A binder for the cobalamin B12-binding protein from Clostridia faces a chemically mixed site. Aromatic and aliphatic side chains lie among charged and polar ones, so covering the greasy patches also means accommodating neighbors that prefer water or a hydrogen-bond partner.

The target sequence is: MKPKRSSILQELNTSIMKGDTQETVRLIELGLKNNMSSQEIMDNALIPASKRIAEEFRGADFYIPDVLFALRPIKTGLTMIKNLSTQVIKYPHKIVIATVAGDIHDIGKNMVAIFLQVNGYEVIDLGVDVPAKEILQAVVEHKPAVLALSSLLTTTMGEMANIIEILENKRLRRSLKVIVGGGPVSENFAEFIGADGYSPNALETVNLVKNLIS

The starting design, a minibinder of 92 residues, is: MKERLREVFLSLAEEKGVEVDEEEVDLIVEEGSEFASGQEGYAALLIYLVDKNGLDVSDEELIEMLIEDAPEEFGDLSEEDARMLVKKYRRR

A model of the two together, with the target as the first chain:
């Protein structure tokens, strides 16, 4: 007996919100076997779940490991869909994301990457402690619509300014939007260094990106 | 980072006389390391484990541990940044 699509989607939502990655995988496979498209799973399970997680954790008092646990089924589901389908392309814009040189913090960056991926952006994640030269090379190679820079240390924030200055000197600055984030980064600092936007947290970054490239 | 984090936490739990579920610790370290690395990841997961298991560890103790006991590959961490990490990740 083939289960109804609405039942599979409802069970998917439940498994994701419980943090049950194994059940989420099983249900995605079941949905695909029952002629659900990858886009249908994205639009009716993964994206809604990411929005509910964002709402649940909105505020200064959430614990980062709790967010990571909640995002695990979504990350795994995205990987499955990407590997099993050739038709999940909704927003062809590329975003290069990196934590600047001298800074090895990645928690906020990784959350940003997940939320952007779920919303249909191609995320090219350079990792952490990324020299300005390597960031520049990625901008030239990938021609992203957005460069997203992260810093969690007061001692590394200056690298954001350095990267923007290099983009200006190489006449690349107008070819993309630059957004900045991280704990010590403020809207005033973003404006001072000439960034196009500031995101106070991973949850707001999707709307910022949409607004900047719309 | 995973091996160091587990080692430091289990040693601290023993020192504080607190029994912990080692399988749960292993799970948290493994799953957490998929999203968190470097000095921030180390601090976030260590503090989470300390608070989750009710270890009697002060903010000052955590700050000292982050500066002195972190994996060598992360380099030096300033006291200002250590305080920021403890403030950010300590359960209120």
């Amino acid at each position: 007996m083939k289960p109804k699509r609405s039942s599979i989607l409802q069970e998917l939502n439940t498994s994701i919100m419980k943090g049950d990655t194994q059940e989420t995988v099983r249900l995605i496979e079941l949905g695909l076997k029952n002629n659900m498209s990858s886009q249908e799973i994205m639009d009716n399970a993964l994206i809604p779940a990411s929005k509910r997680i964002a709402e649940e954790f909105r505020g200064a008092d959430f614990y980062i490991p709790d967010v990571l646990f909640a995002l695990r089924p979504i990350k795994t589901g995205l990987t499955m869909i990407k590997n099993l389908s050739t038709q999940v392309i909704k927003y062809p814009h590329k975003i290069v994301i990196a934590t600047v040189a001298g800074d090895i913090h990645d928690i906020g960056k990784n959350m940003v990457a997940i939320f952007l991926q779920v919303n249909g952006y191609e995320v090219i994640d350079l990792g952490v402690d990324v020299p300005a030269k390597e960031i520049l090379q990625a901008v030239v190679e990938h021609k992203p619509a957005v460069l997203a820079l992260s810093s969690l240390l007061t001692t590394t924030m200056g690298e954001m300014a350095n990267i923007i200055e290099i983009l200006e000197n190489k006449r690349l600055r107008r070819s993309l939007k630059v957004i900045v984030g991280g704990g010590p980064v403020s809207e005033n600092f973003a404006e001072f260094i000439g960034a196009d936007g500031y995101s106070p947290n991973a949850l707001e970054t999707v709307n910022l990106v949409k607004n900047l490239i719309s | 980072m995973k091996e160091r984090l587990r080692e430091v936490f289990l040693s601290l739990a023993e020192e504080k006389g607190v029994e912990v579920d080692e399988e749960e610790v292993d799970l948290i370290v493994e799953e957490g390391s998929e999203f968190a690395s470097g000095q921030e990841g180390y601090a976030a997961l260590l503090i989470y484990l300390v608070d989750k298991n009710g270890l009697d560890v002060s903010d000052e103790e955590l700050i000292e541990m982050l500066i002195e006991d972190a994996p060598e590959e992360f380099g030096d961490l300033s006291e200002e940044d250590a305080r920021m990490l403890v403030k950010k990740y300590r359960r209120r």

Every structure and every verdict on binding here comes from a computed prediction of the interface, and none from measurement. Each variant is made from the parent sequence, meaning the best design so far, and all mutations are in the binder.

The first variant is G38→P, in a loop. The starting design cannot be placed reliably on the target, so the glycine's contacts are unknown. By the model, the variant is less likely to bind. Proline may restrict a loop that needs glycine's flexibility, but there are no contacts to confirm this.

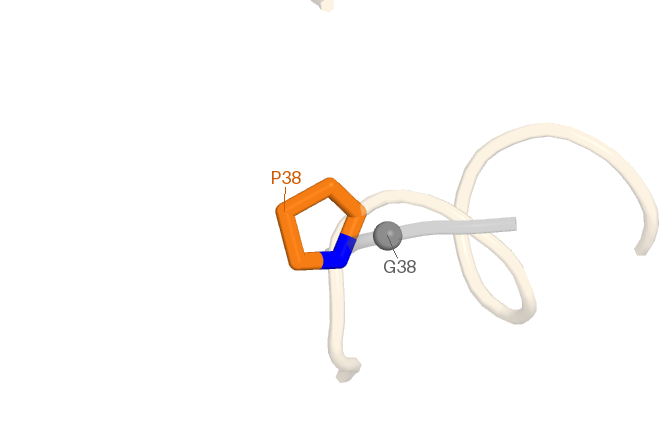
G38→P, with the old binder overlaid on the new pose, the old residue gray and the new one orange; target residues, blue in close-ups, are too distant to appear. Here and below, any dashes link polar atoms that lie close in one sampled model; the text goes by what most predictions agree on, which may be fewer bonds.

F35→L in helix 2, E40→S in helix 3 and R91→L in a loop come next, again at positions with no known partners. This combination lowers the predicted chance of binding. It removes a ring and two charges at once, and with the placement still uncertain, no single loss can be blamed.

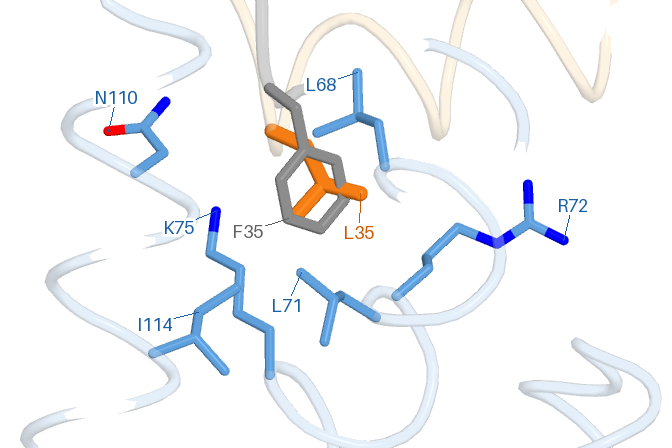
F35→L beside target residues L68, L71, R72 and K75.

A44→K replaces a small helix 3 residue, whose contacts are also unknown, with a long, charged one. The model rates binding less likely. Lysine may be too bulky or too polar here, though no dependable pose supports either reading.

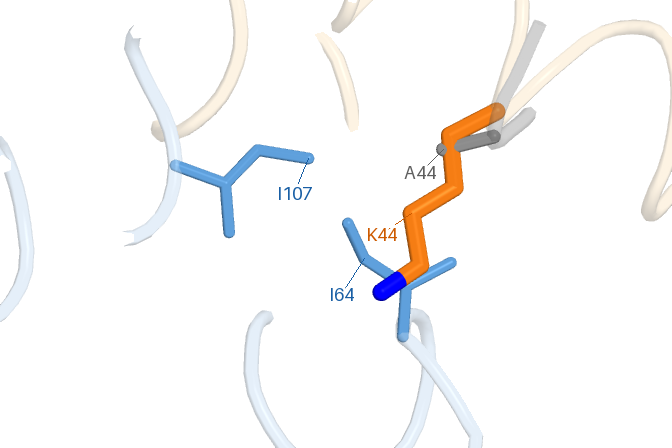
A44→K with target residues I64 and I107.

E24→V, still on the unplaced starting design, trades an acid in helix 2 for a small branched hydrophobe. The variant is far more likely to bind, by the model, and becomes the parent sequence. The binder now adopts a definite pose, yet V24 makes no consistent contact with the target. The benefit is presumably indirect, perhaps through the packing of the binder's own helices.

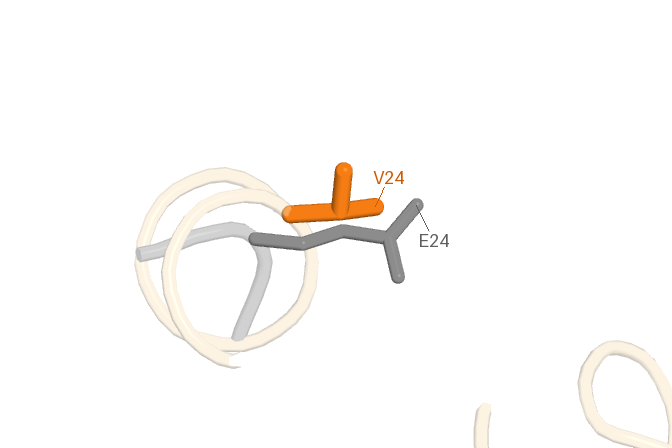
E24→V, with no target residue near enough to show.

The next variant combines E31→D, G32→L and A70→K. In helix 2, E31 lies against target F69 and forms a salt bridge with target R72, while G32 only grazes F69; loop residue A70 has no regular partner. Predicted binding becomes less likely. D31 keeps the bridge but loses F69, L32 reaches target P65, L68 and F69, and K70 stays unengaged. Binder E34 also switches its salt bridge from R72 to K75. The added leucine contacts may come at the cost of disturbing their neighbors.

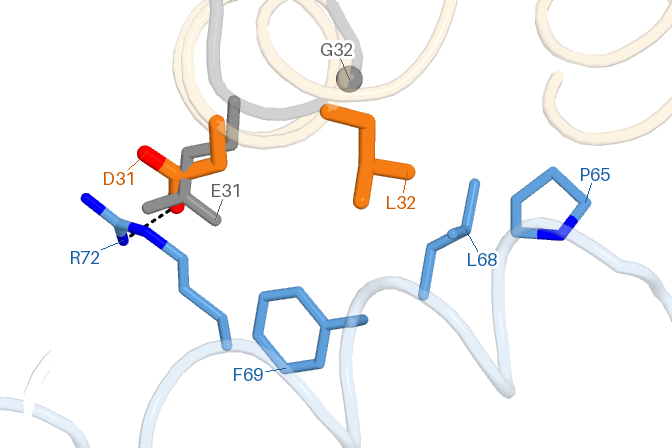
E31→D and G32→L facing target P65, L68, F69 and R72.

K88→Q alters a helix 5 lysine that rests on target I64 and L152. The model finds this variant more likely to bind, and Q88 joins V24 in the parent sequence. Glutamine keeps both contacts, although elsewhere hydrogen bonds to target N110 and D106 disappear. Removing a positive charge beside these hydrophobic residues plausibly helps.

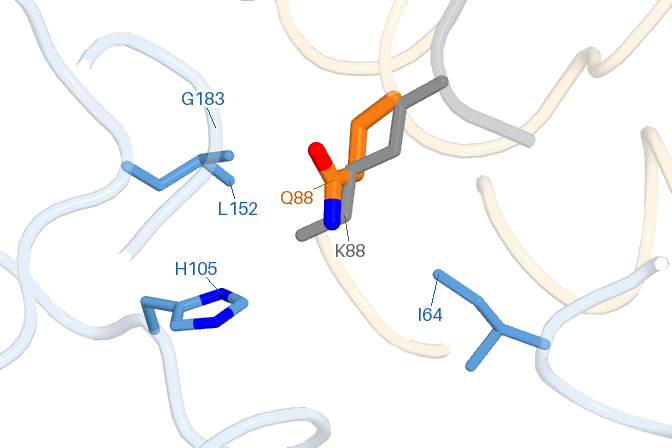
K88→Q among target I64, H105, L152 and G183.

F35→M puts a flexible chain in place of a ring that lies across target L68, R72 and K75. Binding is less likely in the model. Methionine retains those partners and adds L71, but binder Y48 loses its hydrogen bond to target D66, and binder D51 leaves target Y63. These losses along helix 3 may outweigh the local gain.

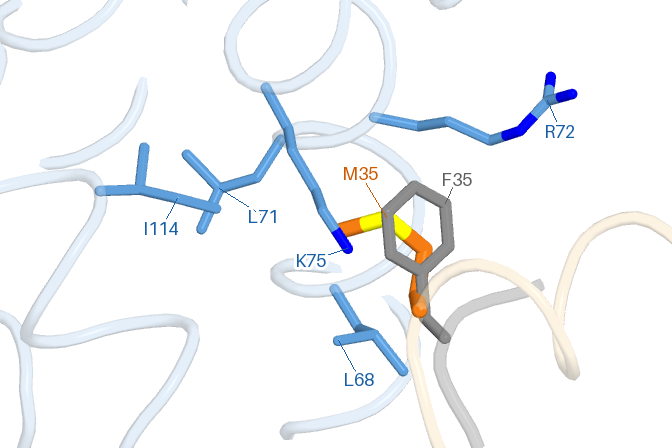
F35→M with target L68, L71, R72, K75 and I114.

E31→M, E40→Y and E80→L remove three acids together. E31 pairs with target R72, E40 hydrogen-bonds to target H105 and the backbone of D106 and I107, and E80, in helix 5, hydrogen-bonds to target T154. The modelled likelihood of binding falls sharply. M31 still touches F69 and R72, Y40 settles against target I104, H105, L152 and L153, and L80 merely brushes T154. All those polar bonds are gone, and packing apparently cannot replace them, though each mutation's share is unknown.

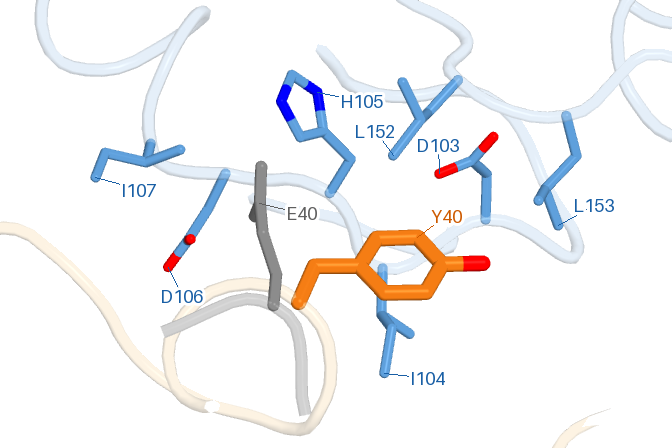
E40→Y near target residues D103 through I107, L152 and L153.

Another variant brings together L12→I, E31→D and A44→S. L12, in helix 1, has no stable target contact, E31 meets F69 and R72, and A44 skims target P65 and I107. Despite the conservative chemistry, the model judges it less likely to bind. D31 keeps F69 and the salt bridge but no longer packs against R72, and contacts at the other two positions are unchanged. Binder Q88 separates from I64 and L152, which may contribute.

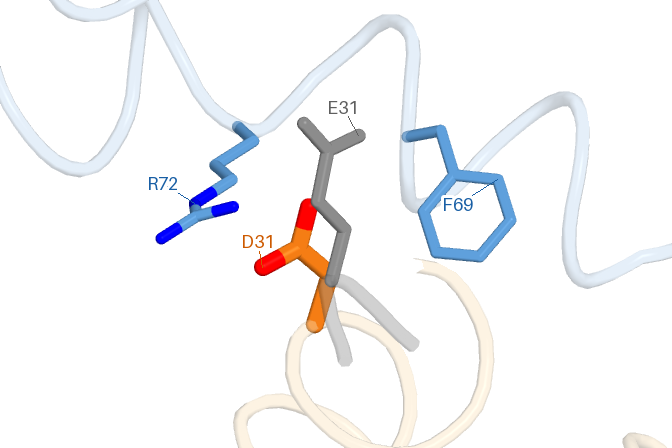
E31→D next to target F69 and R72.

E31→R, F35→M and L85→E follow. E31 bridges to target R72, F35 covers L68, R72 and K75, and L85, in helix 5, scarcely reaches target L152. By the model, this variant is far more likely to bind, so all three mutations enter the parent sequence. E85 hydrogen-bonds to target H105, M35 adds L71, and binder I28 gains contact with target F69. R31 lies along F69 and R72 despite the nearby like charge. The H105 bond is an attractive explanation, but it is not tested alone. Since F35→M was unfavorable by itself, its companions either outweigh it or change its effect.

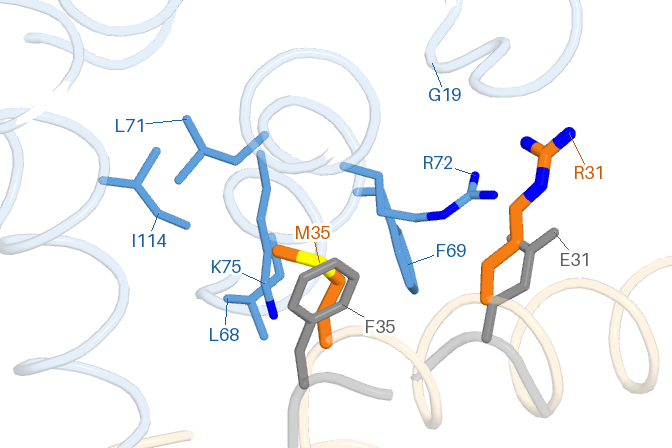
F35→M and E31→R against target L68, F69, L71, R72 and K75.

M35→L introduces a branched side chain where methionine spans target L68, L71, R72 and K75. The predicted chance of binding drops. Leucine keeps the first three partners but misses K75, which phenylalanine and methionine both touch. Reach may therefore matter here alongside hydrophobicity.

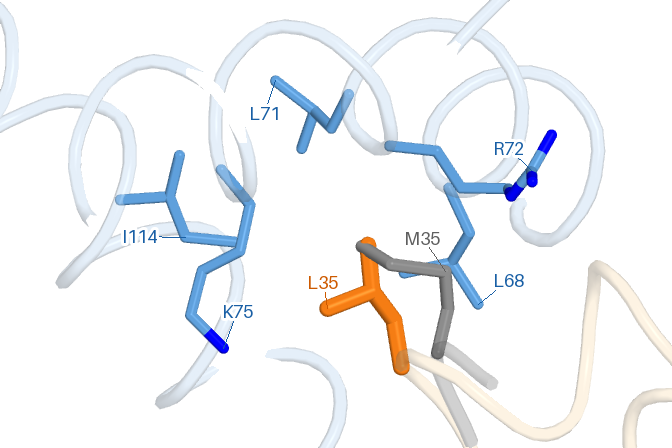
M35→L alongside target L68, L71, R72 and K75.

Q88→E turns the amide beside target I64 and L152 into an acid. The variant is about as likely to bind, by the model, and the parent sequence keeps Q88. Glutamate holds the same contacts, and binder D51 gains a hydrogen bond to target Y63. Because a negative charge is tolerated, lysine's drawback was probably its positive charge or its length.

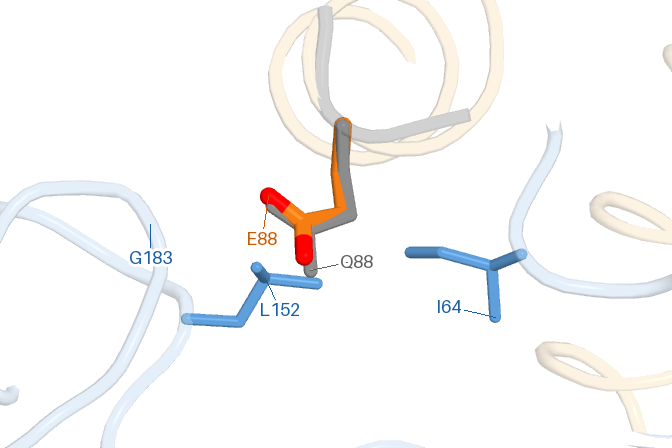
Q88→E with target I64, L152 and G183.

R31→M removes the positive charge from a residue lying against target F69 and R72. The model makes this variant far less likely to bind. Methionine touches both residues, but the binder shifts position, I28 leaves F69, and Y48 loses its hold on target D66. Arginine seems to help maintain the wider arrangement, though its own contacts do not show how. Relieving an apparent charge clash is not automatically a gain.

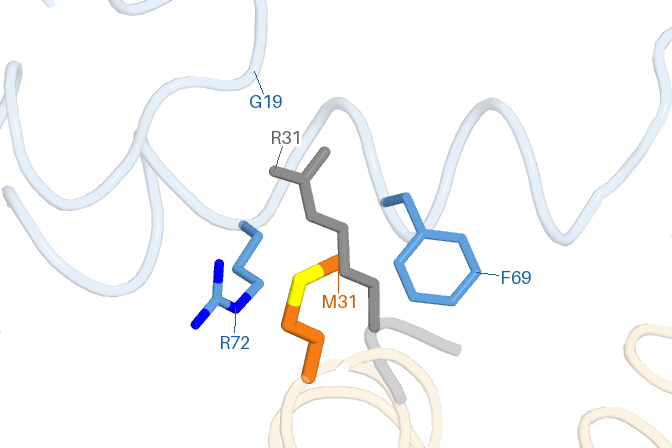
R31→M near target G19, F69 and R72.

Y48→A removes a helix 3 ring that contacts target Y63, P65, D66 and F69 and hydrogen-bonds to D66. Binding becomes less likely, according to the model. Alanine retains only P65. Binder L45 now meets F69, but that apparently cannot make up for tyrosine's broad surface and hydroxyl group.

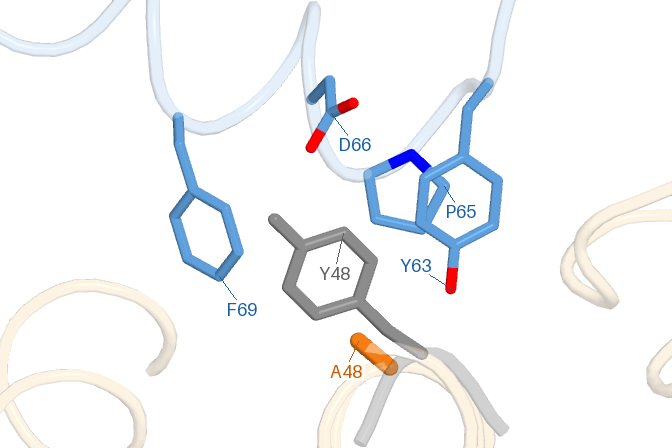
Y48→A amid target Y63, P65, D66 and F69.

E34→D, D51→L and M84→R alter three different helices. E34 forms a salt bridge with target R72, D51 leans on target Y63, and M84 nestles against target L153 and P184. The result is far less likely to bind, by the model. D34 and L51 keep their partners, whereas R84 makes only glancing contact with L152 and L153. Nearby, binder E80 loses its bond to T154 and Q88 leaves I64. A charge on this hydrophobic patch may unsettle helix 5, although the other mutations could contribute.

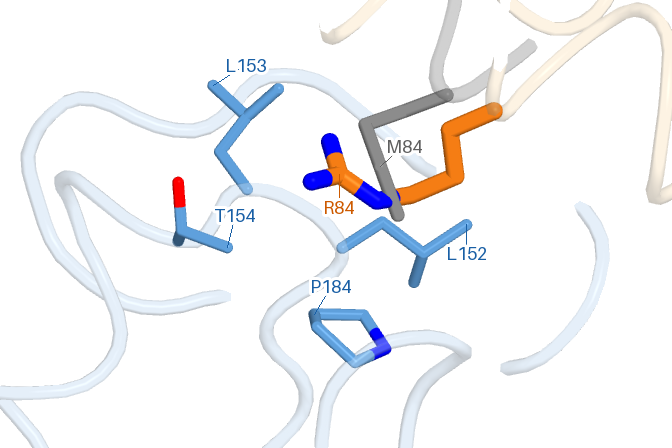
M84→R beside target L152, L153, T154 and P184.

The best design overall carries E24→V, E31→R, F35→M, L85→E and K88→Q. It has a confidently predicted interface and, by the model, is far more likely to bind than the start.

Its sequence is: MKERLREVFLSLAEEKGVEVDEEVVDLIVERGSEMASGQEGYAALLIYLVDKNGLDVSDEELIEMLIEDAPEEFGDLSEEDARMEVKQYRRR

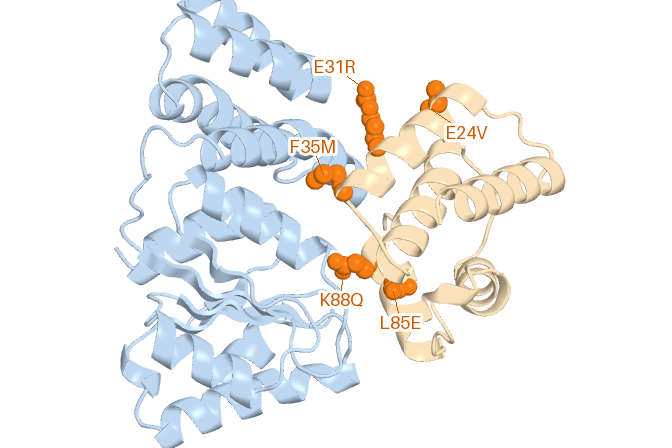
The whole final complex, with the target pale blue, the binder pale orange and the side chains that differ from the start as orange spheres.

For this target, the predictions favor hydrophobic packing interspersed with specific polar bonds. On binder helix 2, they favor arginine at 31 against target F69 and R72 and, in that setting, methionine at 35 stretching from L68 to K75, with valine at 24 helping from outside the interface. On helix 3, tyrosine at 48 covers the target's Y63 and F69 patch and bonds to D66. On helix 5, glutamine or glutamate suits position 88. With support only from combined mutations, the predictions also favor glutamates at 40, 80 and 85 for the target's H105 loop and T154, and methionine at 84 against L153 and P184. They disfavor swapping the interface acids wholesale for hydrophobes, methionine at 31, leucine at 35, alanine at 48, and lysine at 88, and more tentatively arginine at 84, lysine at 44 and proline at 38.